Client: My target is a beta-hydroxyacyl-ACP dehydratase from Planctomycetes bacterium DG_23. The site mixes greasy side chains with amides and lysines, so how does a nanobody cover the former without burying the latter unpaired?

Target sequence: MRFNLIDRITDIEKGSRITAIKGLSLAEEYLADHFPDNPVMPGVLMLEALVQAGAYLVRASKDFSPSVVIMTEARNVKYGHFIAPGDQLQIEVTLLNLEGDKARCRGRGILSGQTVVSAGFVLSLISLEDKNPFYRKNDQAIREAAKENFILLGGQKLLEGSEP

Starting nanobody: EVQLVESGGGLVQPGGSLRLSCTTSTSIKKPLLGGWYRQAPGKQRELVASIFSRRLKLYADSMKGRFTISRDNARNTVFLEMNNLTTEDTAVYYCNALVMAKGSLFKTYWGQGTQVTVSS

Predicted starting complex, target first:
């Protein structure tokens, strides 16, 4: 994905759940391509927002040790309402199971108290070096970039502030 | 089936420039990772540059500032711009791509290689 869809992480509990927000703006390139006269966020991008939030939860739950984190399955994807410019999508993802190289997640997006997107999905954790030894430095770069983005989105401060 | 087609190699004088191109032969999904590697005679194949996204590129230390990797998704092409070449850059250059195959499997593909020769 060329776009970071998450604007801010609002809460996180390692091994359990994450919440985040995505504001929709008129300047976003995908709106101009999808519905130029009446721009709405496409359903596939709403799902991607859930997946990105889930990936941050998984990464934080494994102390940012994973390299590539990518959705490999999606199930029961449901869309309720279109999201328009000016709207703010509230994202909630729950980690149901994290074993080995797979994480099972359930996510939903909420607008004004109403669920407008929901899905179950599986995130696969992939070591590129395991596929080809030439990729070891790529793994390192991906891990570092993911941690930097998590910090920029406010996630690290939430982890530190949640300790009694 | 994915095939990688390389072009742009050849003979160049020291201080010169070349642009290598690597085009995927099919309209399959965009590669997860694209890259250029090289192998000089008697040496091991080594990373030159790789691209994960426009904002996440990796270069071998000796290539920083001289080489630029980029990707044109519309043409399924990965480019390597090589500037200020020296004789130590003489090698066969191989294109590499990591592609998600059917069933969420990842496969690595290599090109045939293109010769770059830097000589007076």
């Amino acid at each position: 994905m060329r776009f970071n869809l998450i604007d801010r992480i609002t809460d996180i509990e390692k091994g359990s759940r994450i919440t985040a927000i995505k504001g929709l703006s008129l300047a976003e390139e995908y709106l101009a391509d999808h519905f130029p006269d009446n721009p709405v966020m496409p359903g596939v991008l709403m799902l991607e927002a859930l997946v990105q939030a889930g990936a941050y939860l998984v990464r934080a739950s494994k102390d940012f040790s994973p390299s590539v984190v990518i959705m490999t399955e999606a199930r029961n994807v449901k869309y309720g309402h279109f999201i328009a410019p000016g709207d703010q999508l509230q994202i909630e993802v729950t980690l149901l199971n994290l074993e080995g190289d797979k994480a099972r997640c359930r996510g939903r997006g909420i607008l004004s108290g109403q669920t407008v997107v929901s899905a179950g999905f599986v995130l696969s954790l992939i070591s590129l070096e395991d596929k080809n030894p030439f990729y070891r430095k790529n793994d390192q770069a991906i891990r570092e970039a993911a941690k930097e983005n998590f910090i920029l989105l406010g996630g690290q401060k939430l982890l530190e502030g949640s300790e009694p | 089936e994915v095939q990688l087609v390389e072009s742009g190699g050849g003979l160049v004088q020291p201080g010169g420039s070349l642009r290598l191109s690597c085009t995927t032969s099919t309209s399959i999904k965009k590669p997860l990772l694209g890259g250029w590697y090289r192998q000089a005679p008697g040496k091991q194949r080594e990373l030159v540059a790789s691209i994960f996204s426009r904002r996440l590129k990796l270069y071998a230390d000796s290539m920083k500032g001289r080489f630029t990797i980029s990707r044109d998704n519309a043409r399924n092409t990965v480019f390597l711009e090589m500037n200020n070449l020296t004789t130590e850059d003489t090698a066969v250059y191989y294109c590499n791509a990591l592609v998600m195959a059917k069933g969420s499997l990842f496969k690595t593909y290599w090109g045939q290689g293109t010769q770059v020769t830097v000589s007076s």

Consultant: That depends on the position. Every structure I describe, and every rise, fall or tie in binding, is calculated rather than measured. Numbering runs sequentially along each chain, not by an antibody scheme. Replacements are always in the binder, and each candidate is compared with the reference, the best design so far.

Client: I only have budget for candidates that improve binding. Does L58I with T108F qualify?

Consultant: It doesn't; predicted binding falls sharply. In the starting binder, L58 in CDR2 rests on target K137 and N138, while T108 in CDR3 hydrogen-bonds to target Y135. Phenylalanine cannot make that side-chain bond, and isoleucine branches closer to the backbone. The candidate has no reliable pose, so either could be responsible.

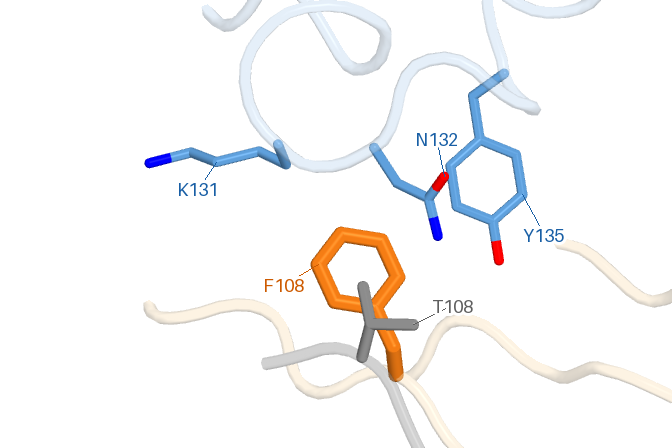
T108F beside target K131, N132 and Y135, with the old side chain gray, the new one orange and target residues blue. In every panel, a dashed line is a polar contact in that particular model; the description keeps to bonds found in a majority of the models.

Client: Does L33M with L56V do anything to binding at all?

Consultant: Yes, it is predicted to weaken it. L33 in CDR1 lies against target Y135 and N138, and L56 in CDR2 covers the helical patch of target A141, I142 and A145. Valine may be too short there, or methionine too flexible, but no dependable complex emerges to settle it.

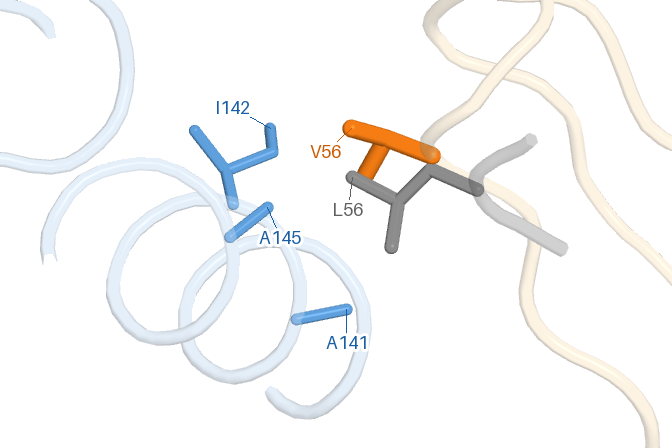
L56V with target A141, I142 and A145.

Client: Does R54E with F106L leave binding unchanged?

Consultant: Yes, it is predicted to stay about level. Position 54 in CDR2 has no lasting target contact with either charge. In CDR3, F106 touches target I70 and I126, whereas leucine touches I126 and K131, and binder L98 picks up target L128. This looks like an even trade, and the starting design remains the reference.

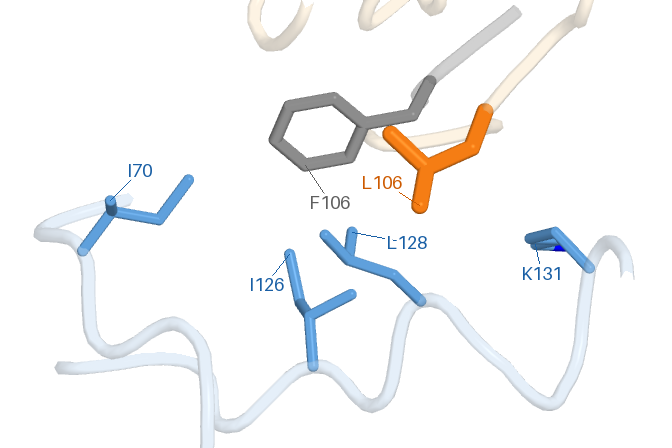
F106L among target I70, I126, L128 and K131.

Client: Does R54W with L98V earn a place in my budget?

Consultant: No, computed binding drops steeply. R54 has no steady partner to lose, but L98 in CDR3 leans on the ring of target Y135, and valine has less reach. With no trustworthy pose, I cannot separate that from the effect of an added tryptophan.

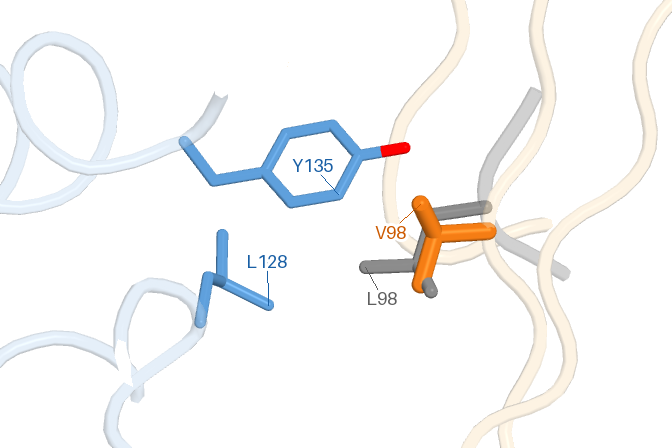
L98V with target L128 and Y135.

Client: Do F52I, L58V and T108E together have any effect?

Consultant: Yes, they strengthen predicted binding, and this becomes the reference. Glutamate at 108 keeps the hydrogen bond to target Y135, adds one to N132 and lies against the tyrosine, plausibly because it is longer and a good acceptor. In CDR2, I52 keeps target I142 but gives up V68, and V58 only grazes target K137, N138 and A141. Binder L98 also gains target L128. The glutamate is an appealing explanation, though it isn't isolated.

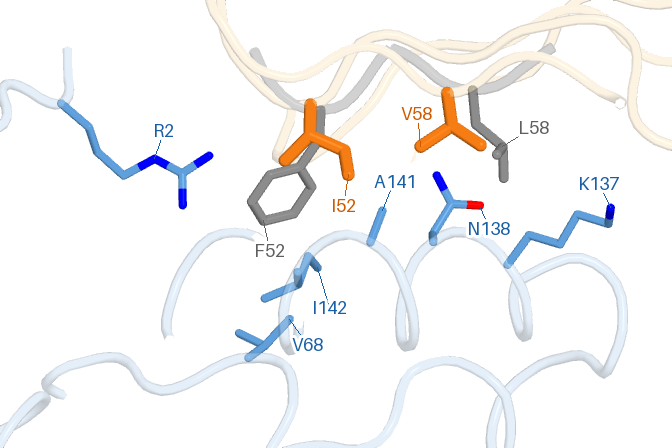
F52I and L58V with target R2, V68, K137, N138, A141 and I142.

Client: Is binding the same after I52M with E108F?

Consultant: No, it goes down in the model. Methionine meets target I142 just as isoleucine does. F108 still lies against target N132 and Y135, but both hydrogen bonds are gone, which suggests that covering these polar groups is no substitute for pairing with them.

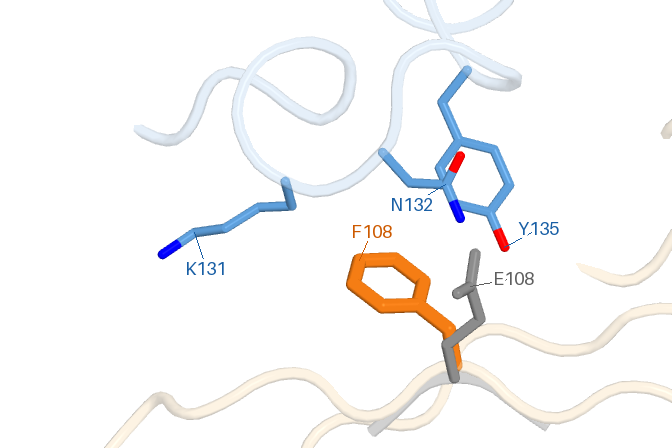
E108F near target K131, N132 and Y135.

Client: Would I52R with S104A qualify as an improvement?

Consultant: It would; predicted binding goes up, and both join the reference. In CDR3, S104 touches target T72, while alanine sits on I126, a natural partner for a methyl group. R52 keeps contact with target I142, presumably through its hydrocarbon stem, and binder V58 settles onto target N138. The arginine also comes near target R2, a like charge, so the contacts explain the gain only partly.

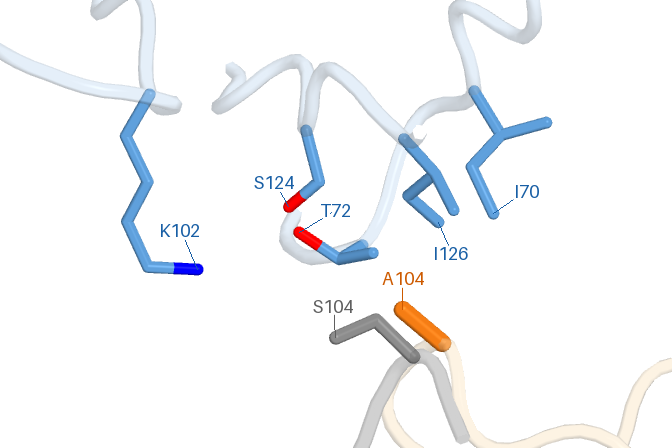
S104A with target I70, T72, K102, S124 and I126.

Client: Does S50I with A104Q change anything?

Consultant: Yes, it greatly weakens modelled binding. S50 in CDR2 hydrogen-bonds to target N138, which an isoleucine side chain cannot do. Glutamine puts a longer, polar group where A104 meets target I126. Either could disrupt the fit, and no convincing pose is found.

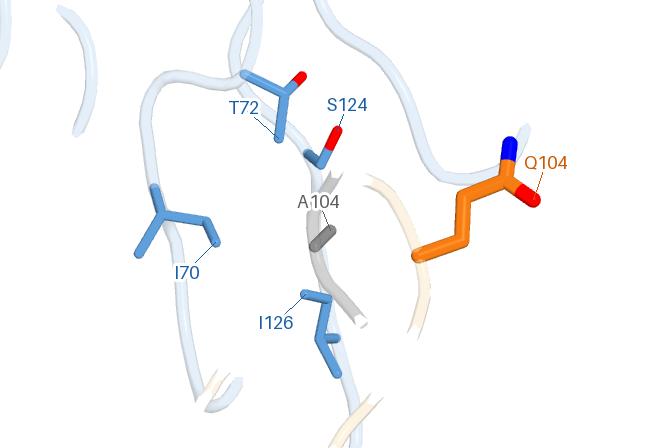
A104Q laid onto the reference's pose, with target I70, T72, S124 and I126.

Client: Does L98V with M100W leave binding where it is?

Consultant: No, it is predicted to fall. In CDR3, tryptophan extends M100's contact with target I70 to I126 and K131. Meanwhile, shortening L98 keeps target Y135 but loses L128. The wider coverage may not repay that loss, or the tryptophan may itself be a burden.

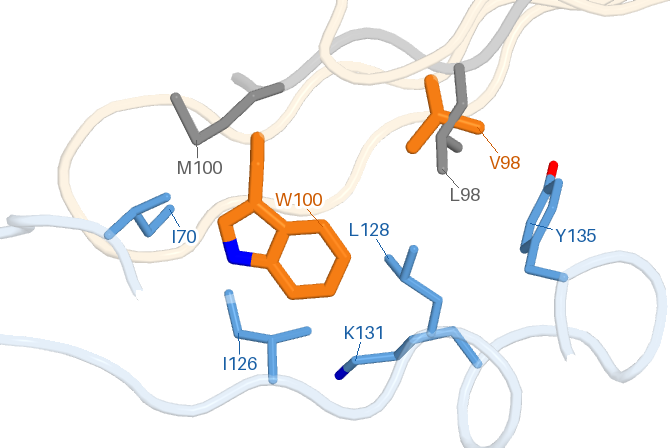
M100W and L98V with target I70, I126, L128, K131 and Y135.

Client: Is L98Y with M100W worth paying for?

Consultant: It isn't; expected binding falls a long way, and the pose becomes uncertain. Only position 98 differs from the previous candidate, so alongside W100, tyrosine fares worse than valine. I infer that the space L98 fills between target L128 and Y135 accepts a large ring poorly.

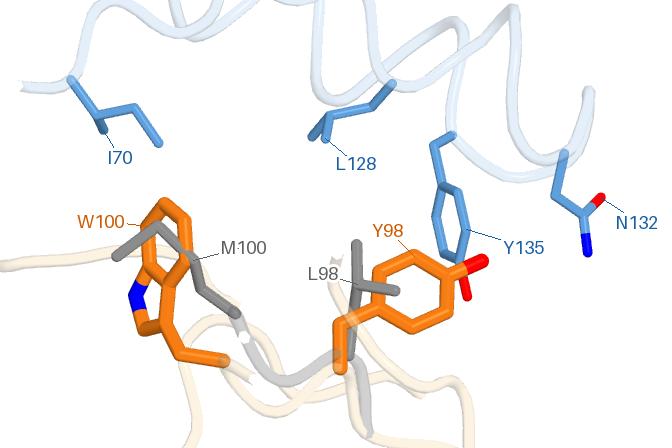
M100W and L98Y laid onto the reference's pose, with target I70, L128, N132 and Y135.

Client: Do R54D, R55G and K102S do anything to binding?

Consultant: Yes, they weaken it severely in the prediction. None of the original residues, two in CDR2 and one in CDR3, holds the target steadily. D54 now touches target F3, binder L56 gains target A145, and binder V58 loses target N138. Those shifts hardly explain so large a drop. Removing three positive charges, or loosening a loop with glycine, might matter.

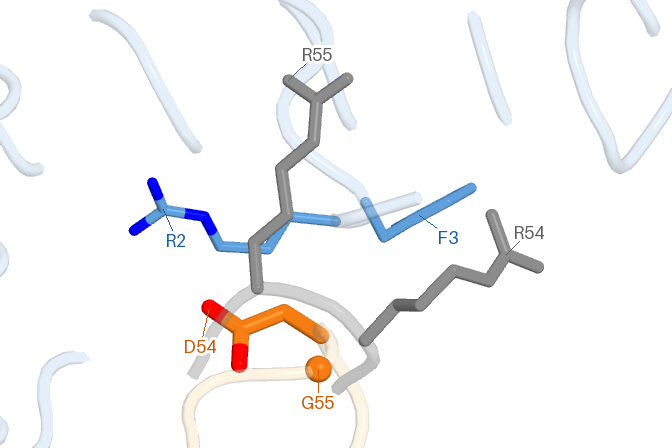
R54D and R55G near target R2 and F3, with the old binder laid onto the new pose.

Client: Does binding hold steady with R52A, V58L and E108D?

Consultant: No, the calculation has it going down. Alanine loses target I142, while L58 touches the same target K137 and N138 as valine. The shorter D108 keeps the bond to target Y135 and forms a salt bridge with K131, but no longer bonds to N132. Binder framework residues L47 and D61 also let go of target K137, breaking a salt bridge. The new charge pair apparently doesn't offset the losses.

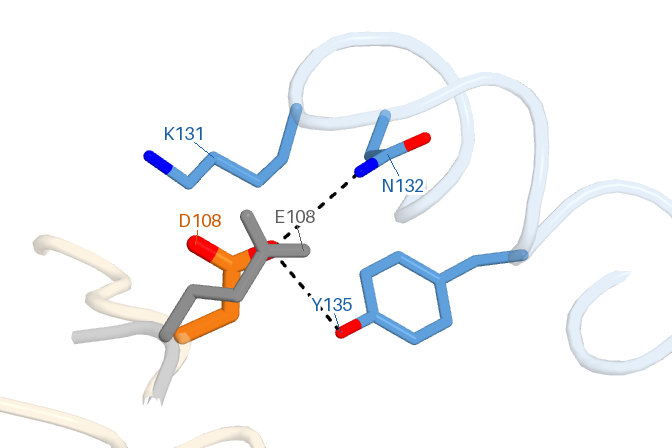
E108D with target K131, N132 and Y135.

Client: Do P31I, R52L and L105K make the budget?

Consultant: They don't; predicted binding is essentially flat, so the reference stands. Positions 31 in CDR1 and 105 in CDR3 stay clear of steady contact. L52 covers target I142 and N138 without the like charge near R2. The backbone of binder F106 gains a hydrogen bond to target K131, but binder D61 loses its salt bridge to target K137. These may cancel, and arginine seems not to be essential at 52.

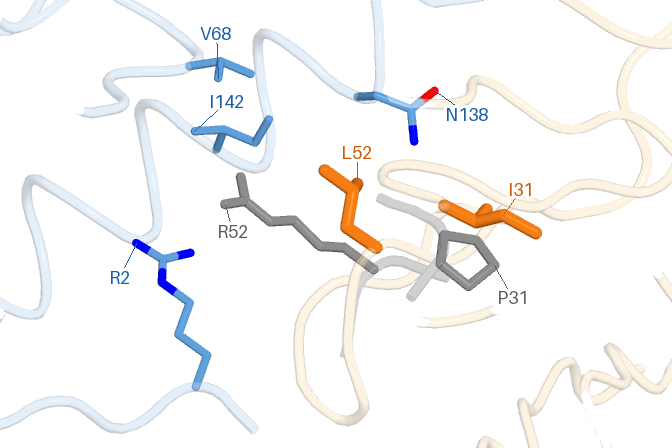
R52L and P31I with target R2, V68, N138 and I142.

Client: Does N96I with M100W move binding at all?

Consultant: Yes, far downward in the model, with no credible pose. N96 in CDR3 hydrogen-bonds to target Y135, and isoleucine removes that partner. Tryptophan again replaces the methionine on target I70. Since W100 can keep a pose alongside V98, I suspect the lost bond, without proof.

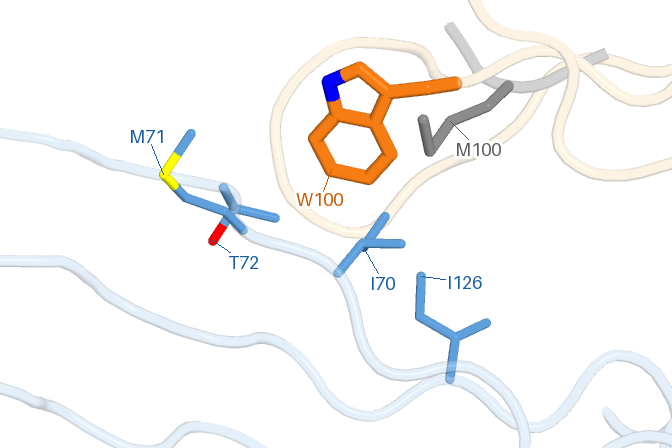
M100W with target I70, M71, T72 and I126.

Client: Do S50T and V58T leave binding unchanged?

Consultant: No, computed binding drops heavily. Threonine retains the hydroxyl that S50 offers target N138, but its extra methyl could crowd that bond. At 58, it swaps a methyl for a hydroxyl against target K137 and N138. Both are small changes beside the same asparagine, hinting at a tight fit, though the pose is too uncertain to confirm it.

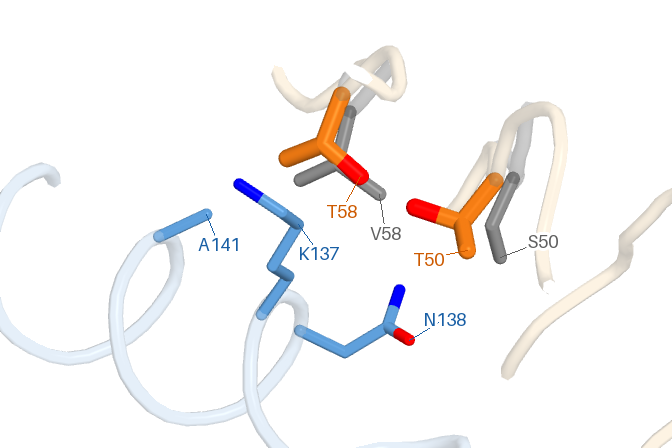
V58T and S50T laid onto the reference's pose, with target K137, N138 and A141.

Client: Would L33A, L56I and N96Q justify the expense?

Consultant: They wouldn't; predicted binding is much weaker. Alanine removes most of the side chain covering target Y135 and N138, isoleucine reshapes the contact with A141 and I142, and glutamine lengthens the arm that bonds to Y135. No firm pose results, and I cannot apportion the loss.

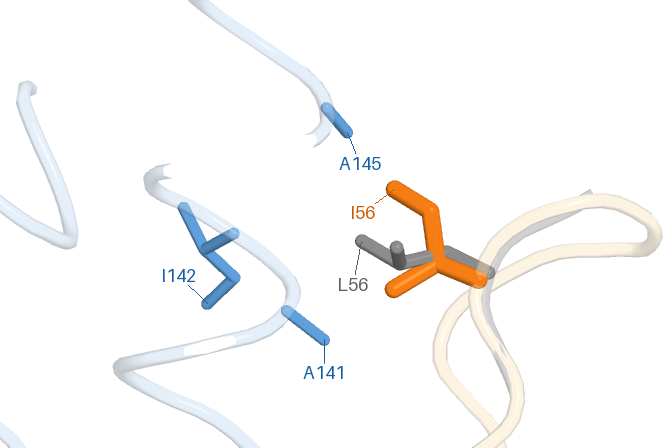
L56I laid onto the reference's pose, with target A141, I142 and A145.

Client: Does K30R with F106L make any difference?

Consultant: Yes, it strengthens predicted binding and becomes the reference. Position 30 in CDR1 has no steady target contact either way. L106 keeps the phenylalanine's hold on target I126 and L128, and adds both packing and a backbone hydrogen bond to K131. Binder M100 gains target I126 and binder L56 gains target A145, although binder L32 loses target L128. Leucine may let the loop sit closer, but the earlier F106L candidate is neutral, so its partner or the background probably matters.

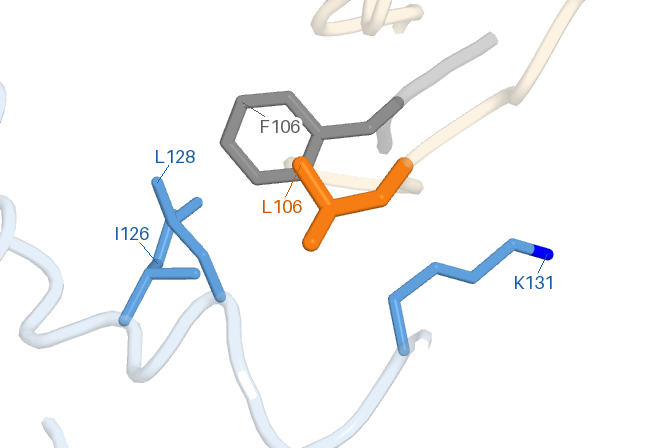
F106L with target I126, L128 and K131.

Client: Is binding unaffected by S50Q with L106Y?

Consultant: No, it is expected to fall markedly, and the model finds no secure pose. Glutamine can hydrogen-bond, but may be too long for the serine's place beside target N138. Tyrosine brings a ring and a hydroxyl to target I126, L128 and K131. Phenylalanine is tolerated there, so a ring alone is an unlikely cause.

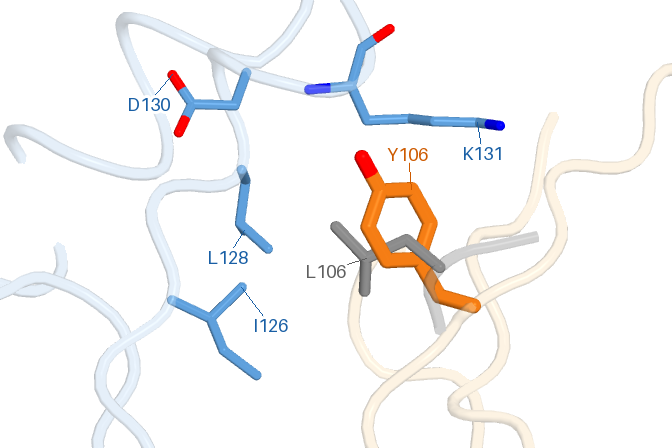
L106Y laid onto the reference's pose, with target I126, L128, D130 and K131.

Client: Which design comes out best overall?

Consultant: The one carrying K30R, F52R, L58V, S104A, F106L and T108E. Its predicted binding is far better than the starting design's, with moderate confidence in the interface.

Final sequence: EVQLVESGGGLVQPGGSLRLSCTTSTSIKRPLLGGWYRQAPGKQRELVASIRSRRLKVYADSMKGRFTISRDNARNTVFLEMNNLTTEDTAVYYCNALVMAKGALLKEYWGQGTQVTVSS

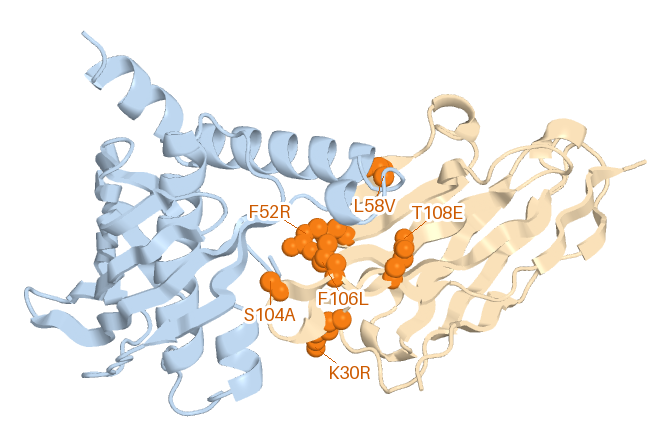
The final complex, with the target pale blue, the binder pale orange and side chains that differ from the start as orange spheres.

Client: So what does this target want from a binder?

Consultant: The predictions favor well-placed hydrogen bonds surrounded by mostly aliphatic packing. Binder N96 and E108 pair with target Y135, E108 also reaches N132, and the small S50 pairs with N138. Binder L33, L98, M100 and L106 cover the patch formed by target I70, I126, L128 and Y135, with a backbone bond from L106 to K131.

Along the target helix, they favor leucine at binder 56, valine at 58 and a side chain at 52 long enough to reach target I142. In the framework, binder Y37, R45 and W110 enclose target F134, and binder D61 pairs with target K137, though none of these is varied.

Candidates fare worse when they enlarge S50, replace N96, L33 or L56, shorten or enlarge L98, put tryptophan at 100 or phenylalanine at 108, or strip the positive charges from 54, 55 and 102 together. Because replacements always come in groups, these are combinations the predictions disfavor, not verdicts on single residues.